Client: The target is a Toprim domain-containing protein from Thermoplasmatales.

Target sequence: MREPRILKVLEKYRAKNLRVPIIVEGRNDVNMLRRLDFRGEIITMNSGNSLVAFTEEVAKEFREVIILTDFDRRGRQMRVEFERLFVSLGVHADTYLWEFLYRSGGIRSVEELGYAQEKAKQRLLQQ

Starting minibinder: MRENKKIKELLDLIDEVEKLDLSKLDEKGVNKFFSALFLIGQKYFKEFEKDPNISEKMIDEADKEFHKKYQNIFKKAEDALEEKEKQ

The predicted pose of the binder on its target:
Amino acid sequence: MREPRILKVLEKYRAKNLRVPIIVEGRNDVNMLRRLDFRGEIITMNSGNSLVAFTEEVAKEFREVIILTDFDRRGRQMRVEFERLFVSLGVHADTYLWEFLYRSGGIRSVEELGYAQEKAKQRLLQQ
Amino acid sequence: MRENKKIKELLDLIDEVEKLDLSKLDEKGVNKFFSALFLIGQKYFKEFEKDPNISEKMIDEADKEFHKKYQNIFKKAEDALEEKEKQ
């Protein structure tokens, strides 16, 4: 396999993000995604809102979202809860990127995604 | 954290899964297996959260170990799928 799957998946989701927002936990995650050239809408959780209130606000504007919480215990629980809440509001929650990174990324947080991408690029260059 | 019986059960389970030969699974079987393993882990972590004898630190350490082993096992299964595709 010449191109690591993580590079292909990230490119697919950069393209998707131009029309579908990505939901992340905080500002550091936004900054990481921008450094990786995700140029669409990226929505952070507001610490002052419940998950219910937050998902209701997002559902007013969007019919599909990409869920990208961290890959530790808290992030996993939040992904499951977001998925449940968005489904109840008729919003499609795309969790494929999260699932892929959980299984294959070798990272525990979205902030580490730059490291995962750089590692994959180095593998490709050294073939 | 292995001192706690519930945490030991989960980590022993994933250690036993690591010994399994998953090379017979096709892609659909791998996806189902790892989805099920993920859900089993979730059930255990919910039980840890309800147990007053299990600290948040113990839960986070168990989660880190579970996730690392989960990824390692998945990589082995994925490598076996790629090997079969090289016919």

Consultant: All structures and outcomes here are computed predictions, not measurements.

Client: What happens with E49->P and F74->K in the binder?

Consultant: That candidate ranks far lower, with no reliable placement on the target. In binder helix 2, E49 forms a salt bridge with target R73 and a hydrogen bond with Q77; in helix 3, F74 rests against target R103. Proline may disrupt the helix, and lysine may repel the arginine. The starting design remains the running best.

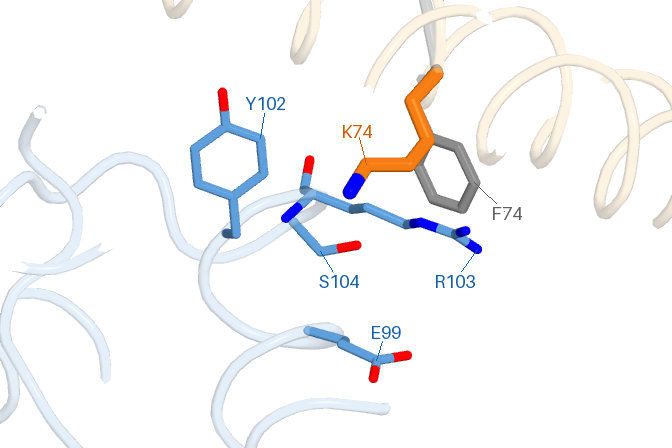
F74->K overlaid on the earlier pose near target Y102 and R103, with the old side chain gray, the new one orange and target residues blue. Dashes in these pictures mark polar contacts in a single prediction; the discussion ignores those that don't recur across predictions.

Client: How about K32->E, K64->E, E78->M and A80->Y?

Consultant: It is predicted to bind worse. In helix 3, position 64 loses its packing against target R108, while M78 keeps touching target R5 but gives up the salt bridge. Positions 32 and 80 make no lasting contact either way. New polar contacts elsewhere apparently fail to compensate.

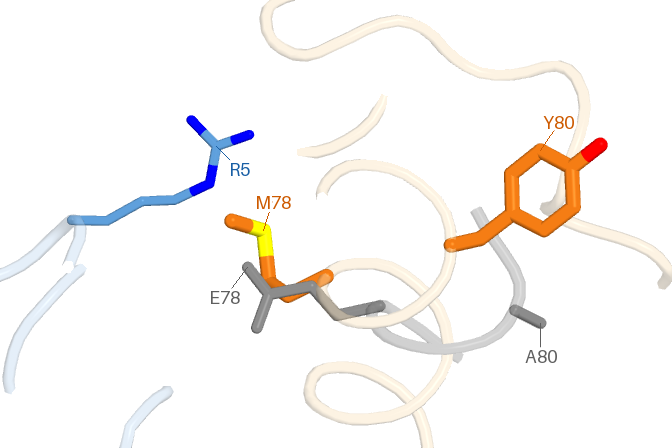
E78->M and A80->Y, shown with target R5.

Client: And F38->Y, E56->A, D63->S and E82->R?

Consultant: This comes out far behind in the prediction, and its position is uncertain. F38, in helix 2, lies against target R76, W98 and Y102. E56 pairs with target R73, and D63 with R76 and R108, so removing those acids plausibly costs attraction. Arginine at 82 also puts positive charge near target R5.

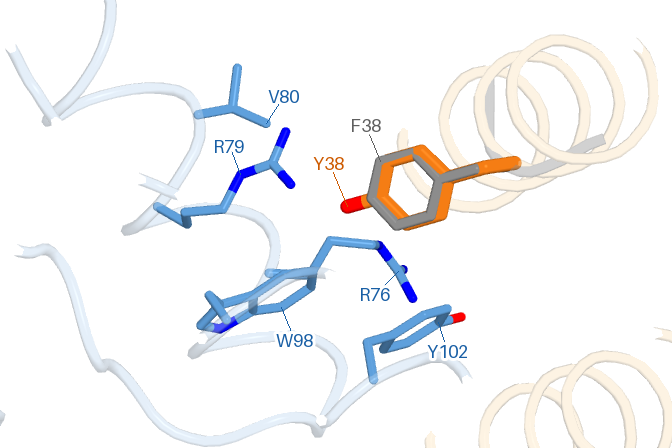
F38->Y overlaid on the earlier pose among target R76, W98 and Y102.

Client: What about F38->Y with F66->L?

Consultant: It ranks much lower, again without a dependable pose. F66, in helix 3, only grazes target Y102, so suspicion falls on tyrosine's hydroxyl crowding the site around F38. However, F66 could matter to the binder's own fold.

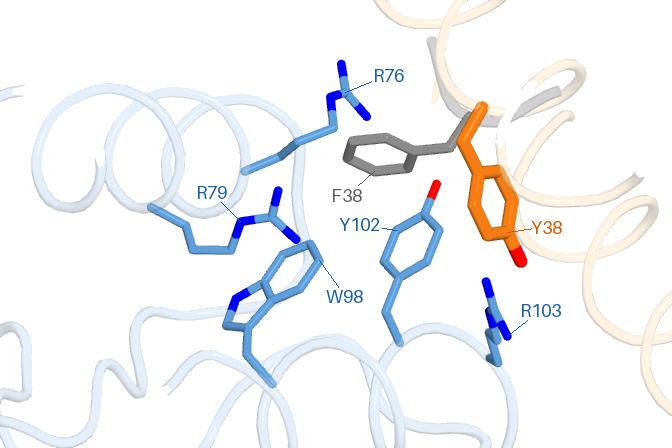
F38->Y overlaid on the earlier pose beside target R79, W98 and Y102.

Client: How do Q42->M and H67->T fare?

Consultant: They come out ahead in the prediction, giving a new running best. Q42, in helix 2, hardly reaches target R76 and V80, whereas methionine settles against R76 and Q77, probably suiting their carbon stems. In helix 3, T67 loses histidine's hydrogen bond to target R108 but still packs and hydrogen-bonds with Y102. Binder Q71 also gains contact with target G105. Either change could drive the gain.

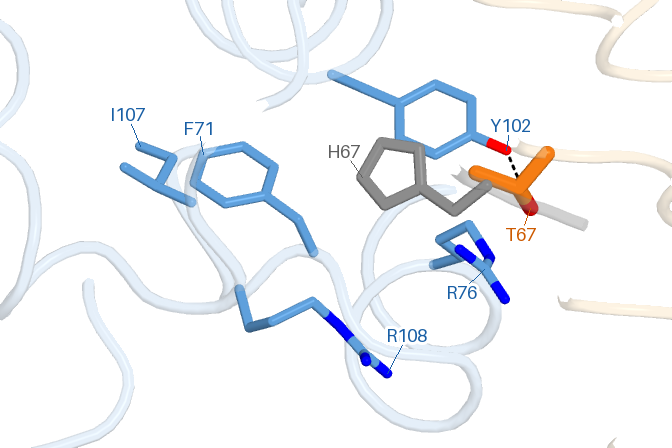
H67->T near target R76, Y102 and R108.

Client: What do D60->N and F74->W do?

Consultant: The candidate ranks about level, so the running best stays. In helix 3, N60 replaces a salt bridge to target R73 with a hydrogen bond, and W74 covers target R103 as phenylalanine does. Both seem tolerated, perhaps because binder E49 and E56 still supply charge near R73.

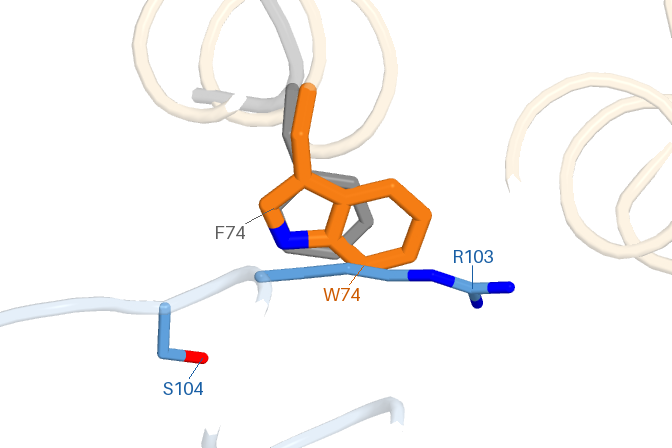
F74->W beside target R103 and S104.

Client: And S35->D with Y70->W?

Consultant: Predicted binding is far worse, with no trustworthy arrangement. S35, in helix 2, hydrogen-bonds to target E99 and R103; aspartate might suit the arginine but repel the glutamate. Y70, in helix 3, lies against target Y102 and R103, where tryptophan may be too bulky.

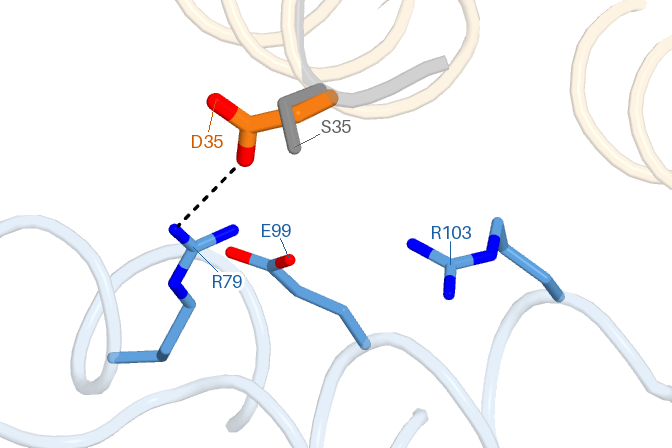
S35->D near target R79, E99 and R103.

Client: What about E49->I, Q71->T, E85->G and K86->S?

Consultant: That falls far behind in the prediction, and the docking is unresolved. Isoleucine cannot reproduce E49's polar contacts with target R73 and Q77. Threonine may be too short for Q71's hydrogen bond to the target's Y102 backbone. Near the end of helix 3, glycine removes an acid paired with target R5, while K86 only skims target R2.

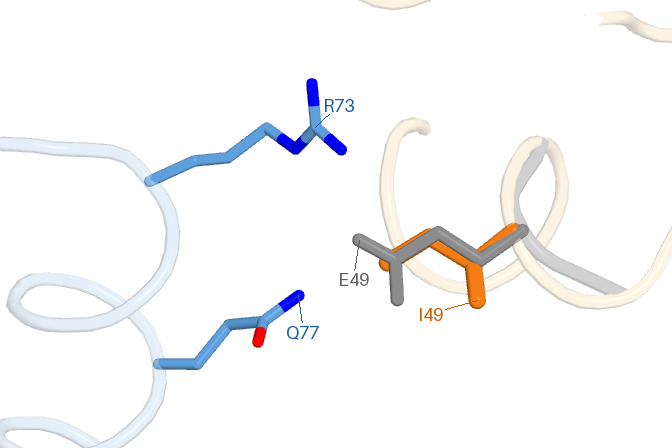
E49->I overlaid on the earlier pose beside target R73 and Q77.

Client: How does a candidate with F34->L, F38->T, L39->V and E56->D do?

Consultant: It ranks far lower and finds no convincing placement. In the running best, F34 touches target R103, F38 nestles among R76, R79, V80, W98 and Y102, and L39 brushes the edge of that patch. Shrinking these helix 2 residues probably leaves gaps. Aspartate at 56 also has less reach toward target R73.

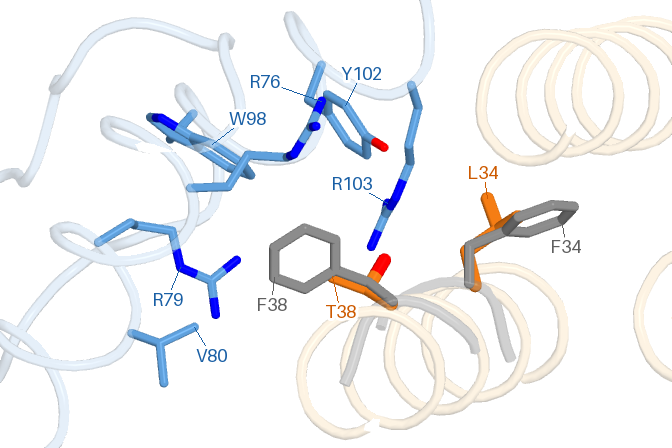
F38->T and F34->L overlaid on the earlier pose near target W98, Y102 and R103.

Client: And E49->Y with D60->P?

Consultant: It is predicted to bind much worse, with no clear pose. Both changes remove salt bridges to target R73. Since a candidate with neutral N60 holds level, the likelier problems are losing E49 or placing proline within helix 3.

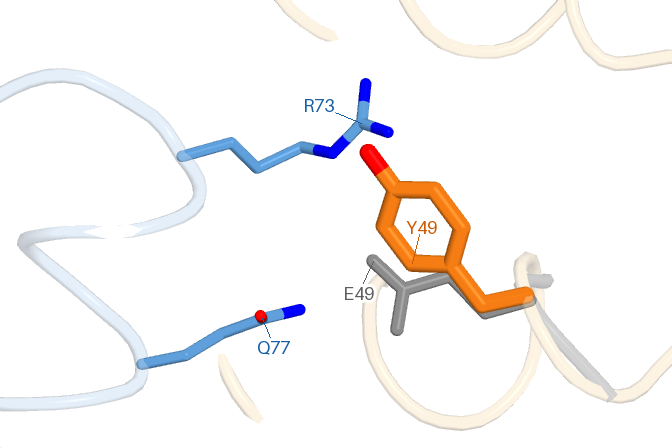
E49->Y overlaid on the earlier pose next to target R73 and Q77.

Client: What about F74->Y and E82->D?

Consultant: This one ranks higher and becomes the running best. Y74 keeps a ring against target R103 and also reaches S104. Further along helix 3, D82 forms a salt bridge with target R5, which glutamate scarcely touches, so the shorter acid may be better positioned. The pair gains even though binder N31 and S35 each lose a hydrogen bond to R103.

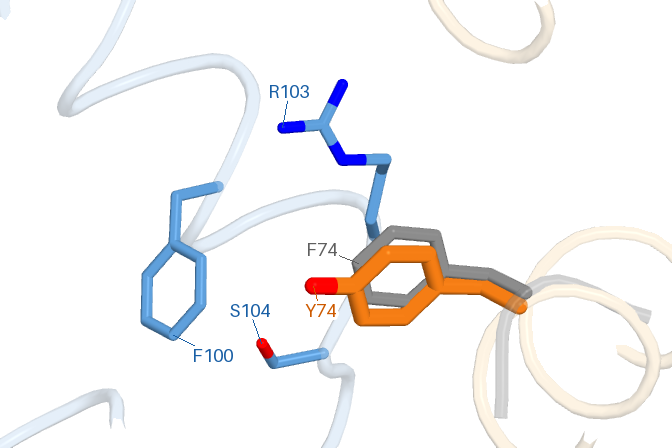
F74->Y near target F100, R103 and S104.

Client: How about F45->L, N53->S, E78->M and K86->A?

Consultant: The candidate comes out ahead in the prediction and is carried forward. In helix 2, L45 packs against target R73, which phenylalanine does not consistently reach. M78 keeps only the packing against target R5, and binder N31 and S35 regain their bonds to R103. Loop residue 53 and helix residue 86 stay clear of the target. E78->M also appears in a lower-ranked candidate, so it earns no separate credit.

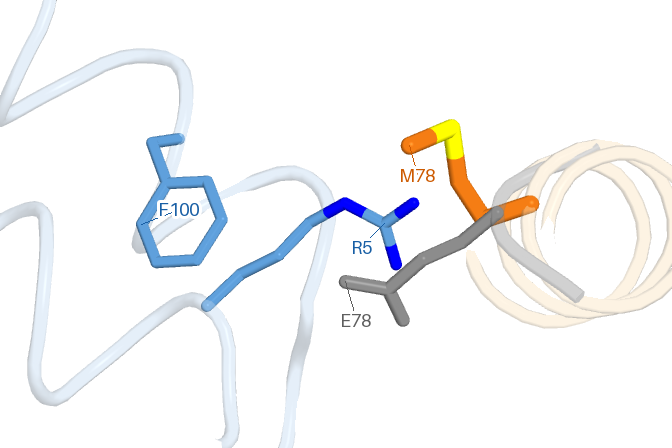
E78->M beside target R5 and F100.

Client: What happens with T67->V and Q71->L?

Consultant: It ranks far below the running best, and where it sits is uncertain. Both original side chains hydrogen-bond with target Y102, Q71 through that residue's backbone. The replacements are similar in size but nonpolar, which suggests that packing alone is insufficient here.

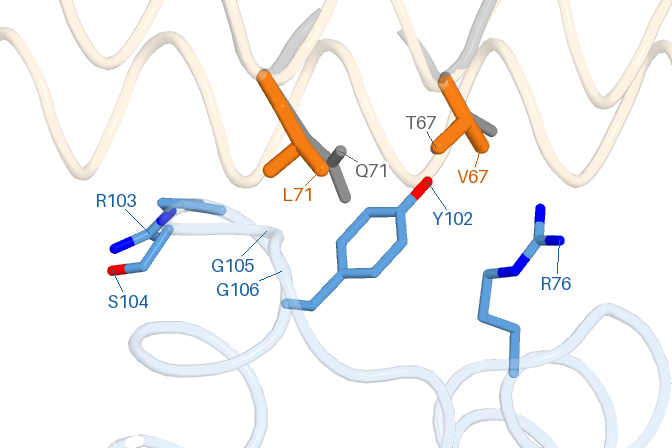
Q71->L and T67->V overlaid on the earlier pose near target Y102 and G105.

Client: And F38->A with M78->W?

Consultant: The pair is predicted to bind far worse. Alanine retains just a faint touch on target Y102, losing the ring's contacts with R76, R79, V80 and W98. W78 still lies against target R5, so the emptied space at 38 is the likelier cause.

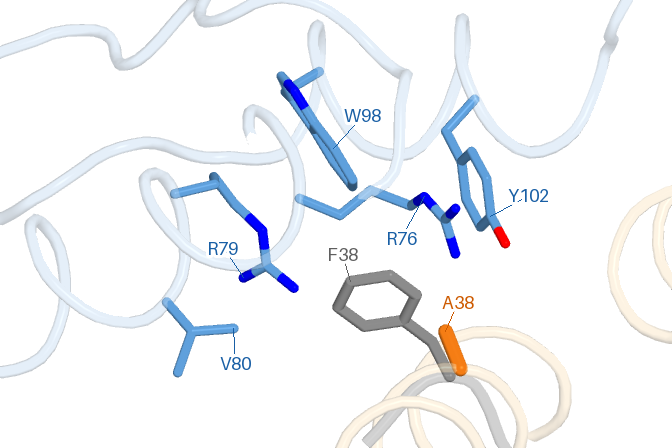
F38->A among target R76, R79, V80, W98 and Y102.

Client: What about S35->A, D63->N, Y70->A and E85->T?

Consultant: It ends up far behind in the prediction, in a different pose. A35 now touches target I6 and S104 instead of bonding to E99 and R103. N63 loses the salt bridge to target R76, A70 leaves Y102 and R103, and T85 leaves R2. Together, these losses may remove what holds the original orientation.

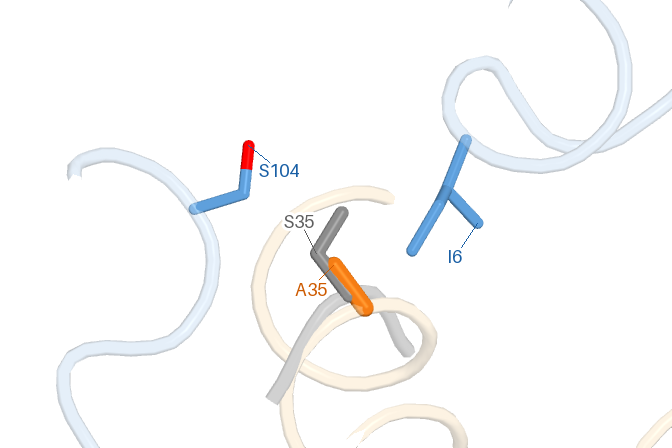
S35->A near target I6 and S104, with the old binder overlaid on the new pose.

Client: How do Q71->D and D82->G fare?

Consultant: They rank much lower. D71 loses contact with target Y102 and G105, probably because aspartate is shorter and cannot donate a hydrogen bond. G82 gives up salt bridges to target R2 and R5. Binder F34 also loses its packing on R103, and T67 its bond to Y102, suggesting wider loosening.

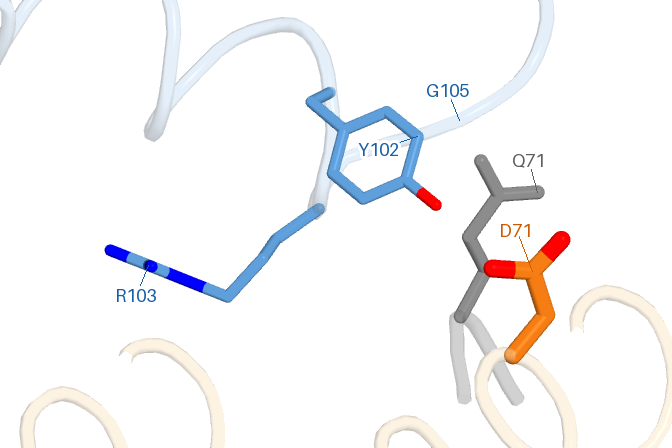
Q71->D near target Y102, R103 and G105.

Client: Which design is best overall?

Consultant: The one carrying Q42->M, F45->L, N53->S, H67->T, F74->Y, E78->M, E82->D and K86->A. It ranks far above the start, with a confidently predicted interface.

Final sequence: MRENKKIKELLDLIDEVEKLDLSKLDEKGVNKFFSALFLIGMKYLKEFEKDPSISEKMIDEADKEFTKKYQNIYKKAMDALDEKEAQ

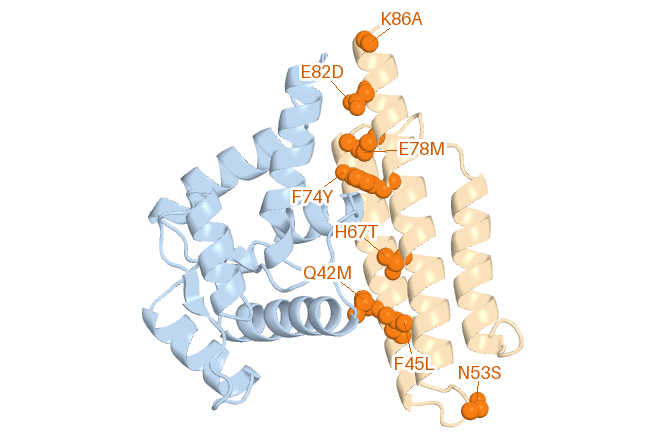
The final complex, with the target pale blue, the binder pale orange and side chains that differ from the start as orange spheres.

Client: So what does this target want from a binder?

Consultant: The predictions favor meeting its arginines with both acids and nonpolar packing, though grouped changes make individual roles inferences. Binder E49, E56 and D60 pair with target R73, D63 with R76, and E27, D82 and E85 with the R2 and R5 region. Of these acids, D60 appears replaceable by asparagine.

For packing, they favor F38 against the target's W98 and Y102 patch, with M42 and L45 along R76 and R73. Binder F34, Y70 and Y74 set rings against target R103. Polar side chains supply the hydrogen bonds: N31 and S35 to target R103, and T67 and Q71 to Y102.

The predictions disfavor candidates that shrink F38 or add a hydroxyl to it, replace E49, S35 or Y70, remove hydrogen bonding at 67 and 71, put proline into the contacting helices, or bring positive charge near the target's arginines.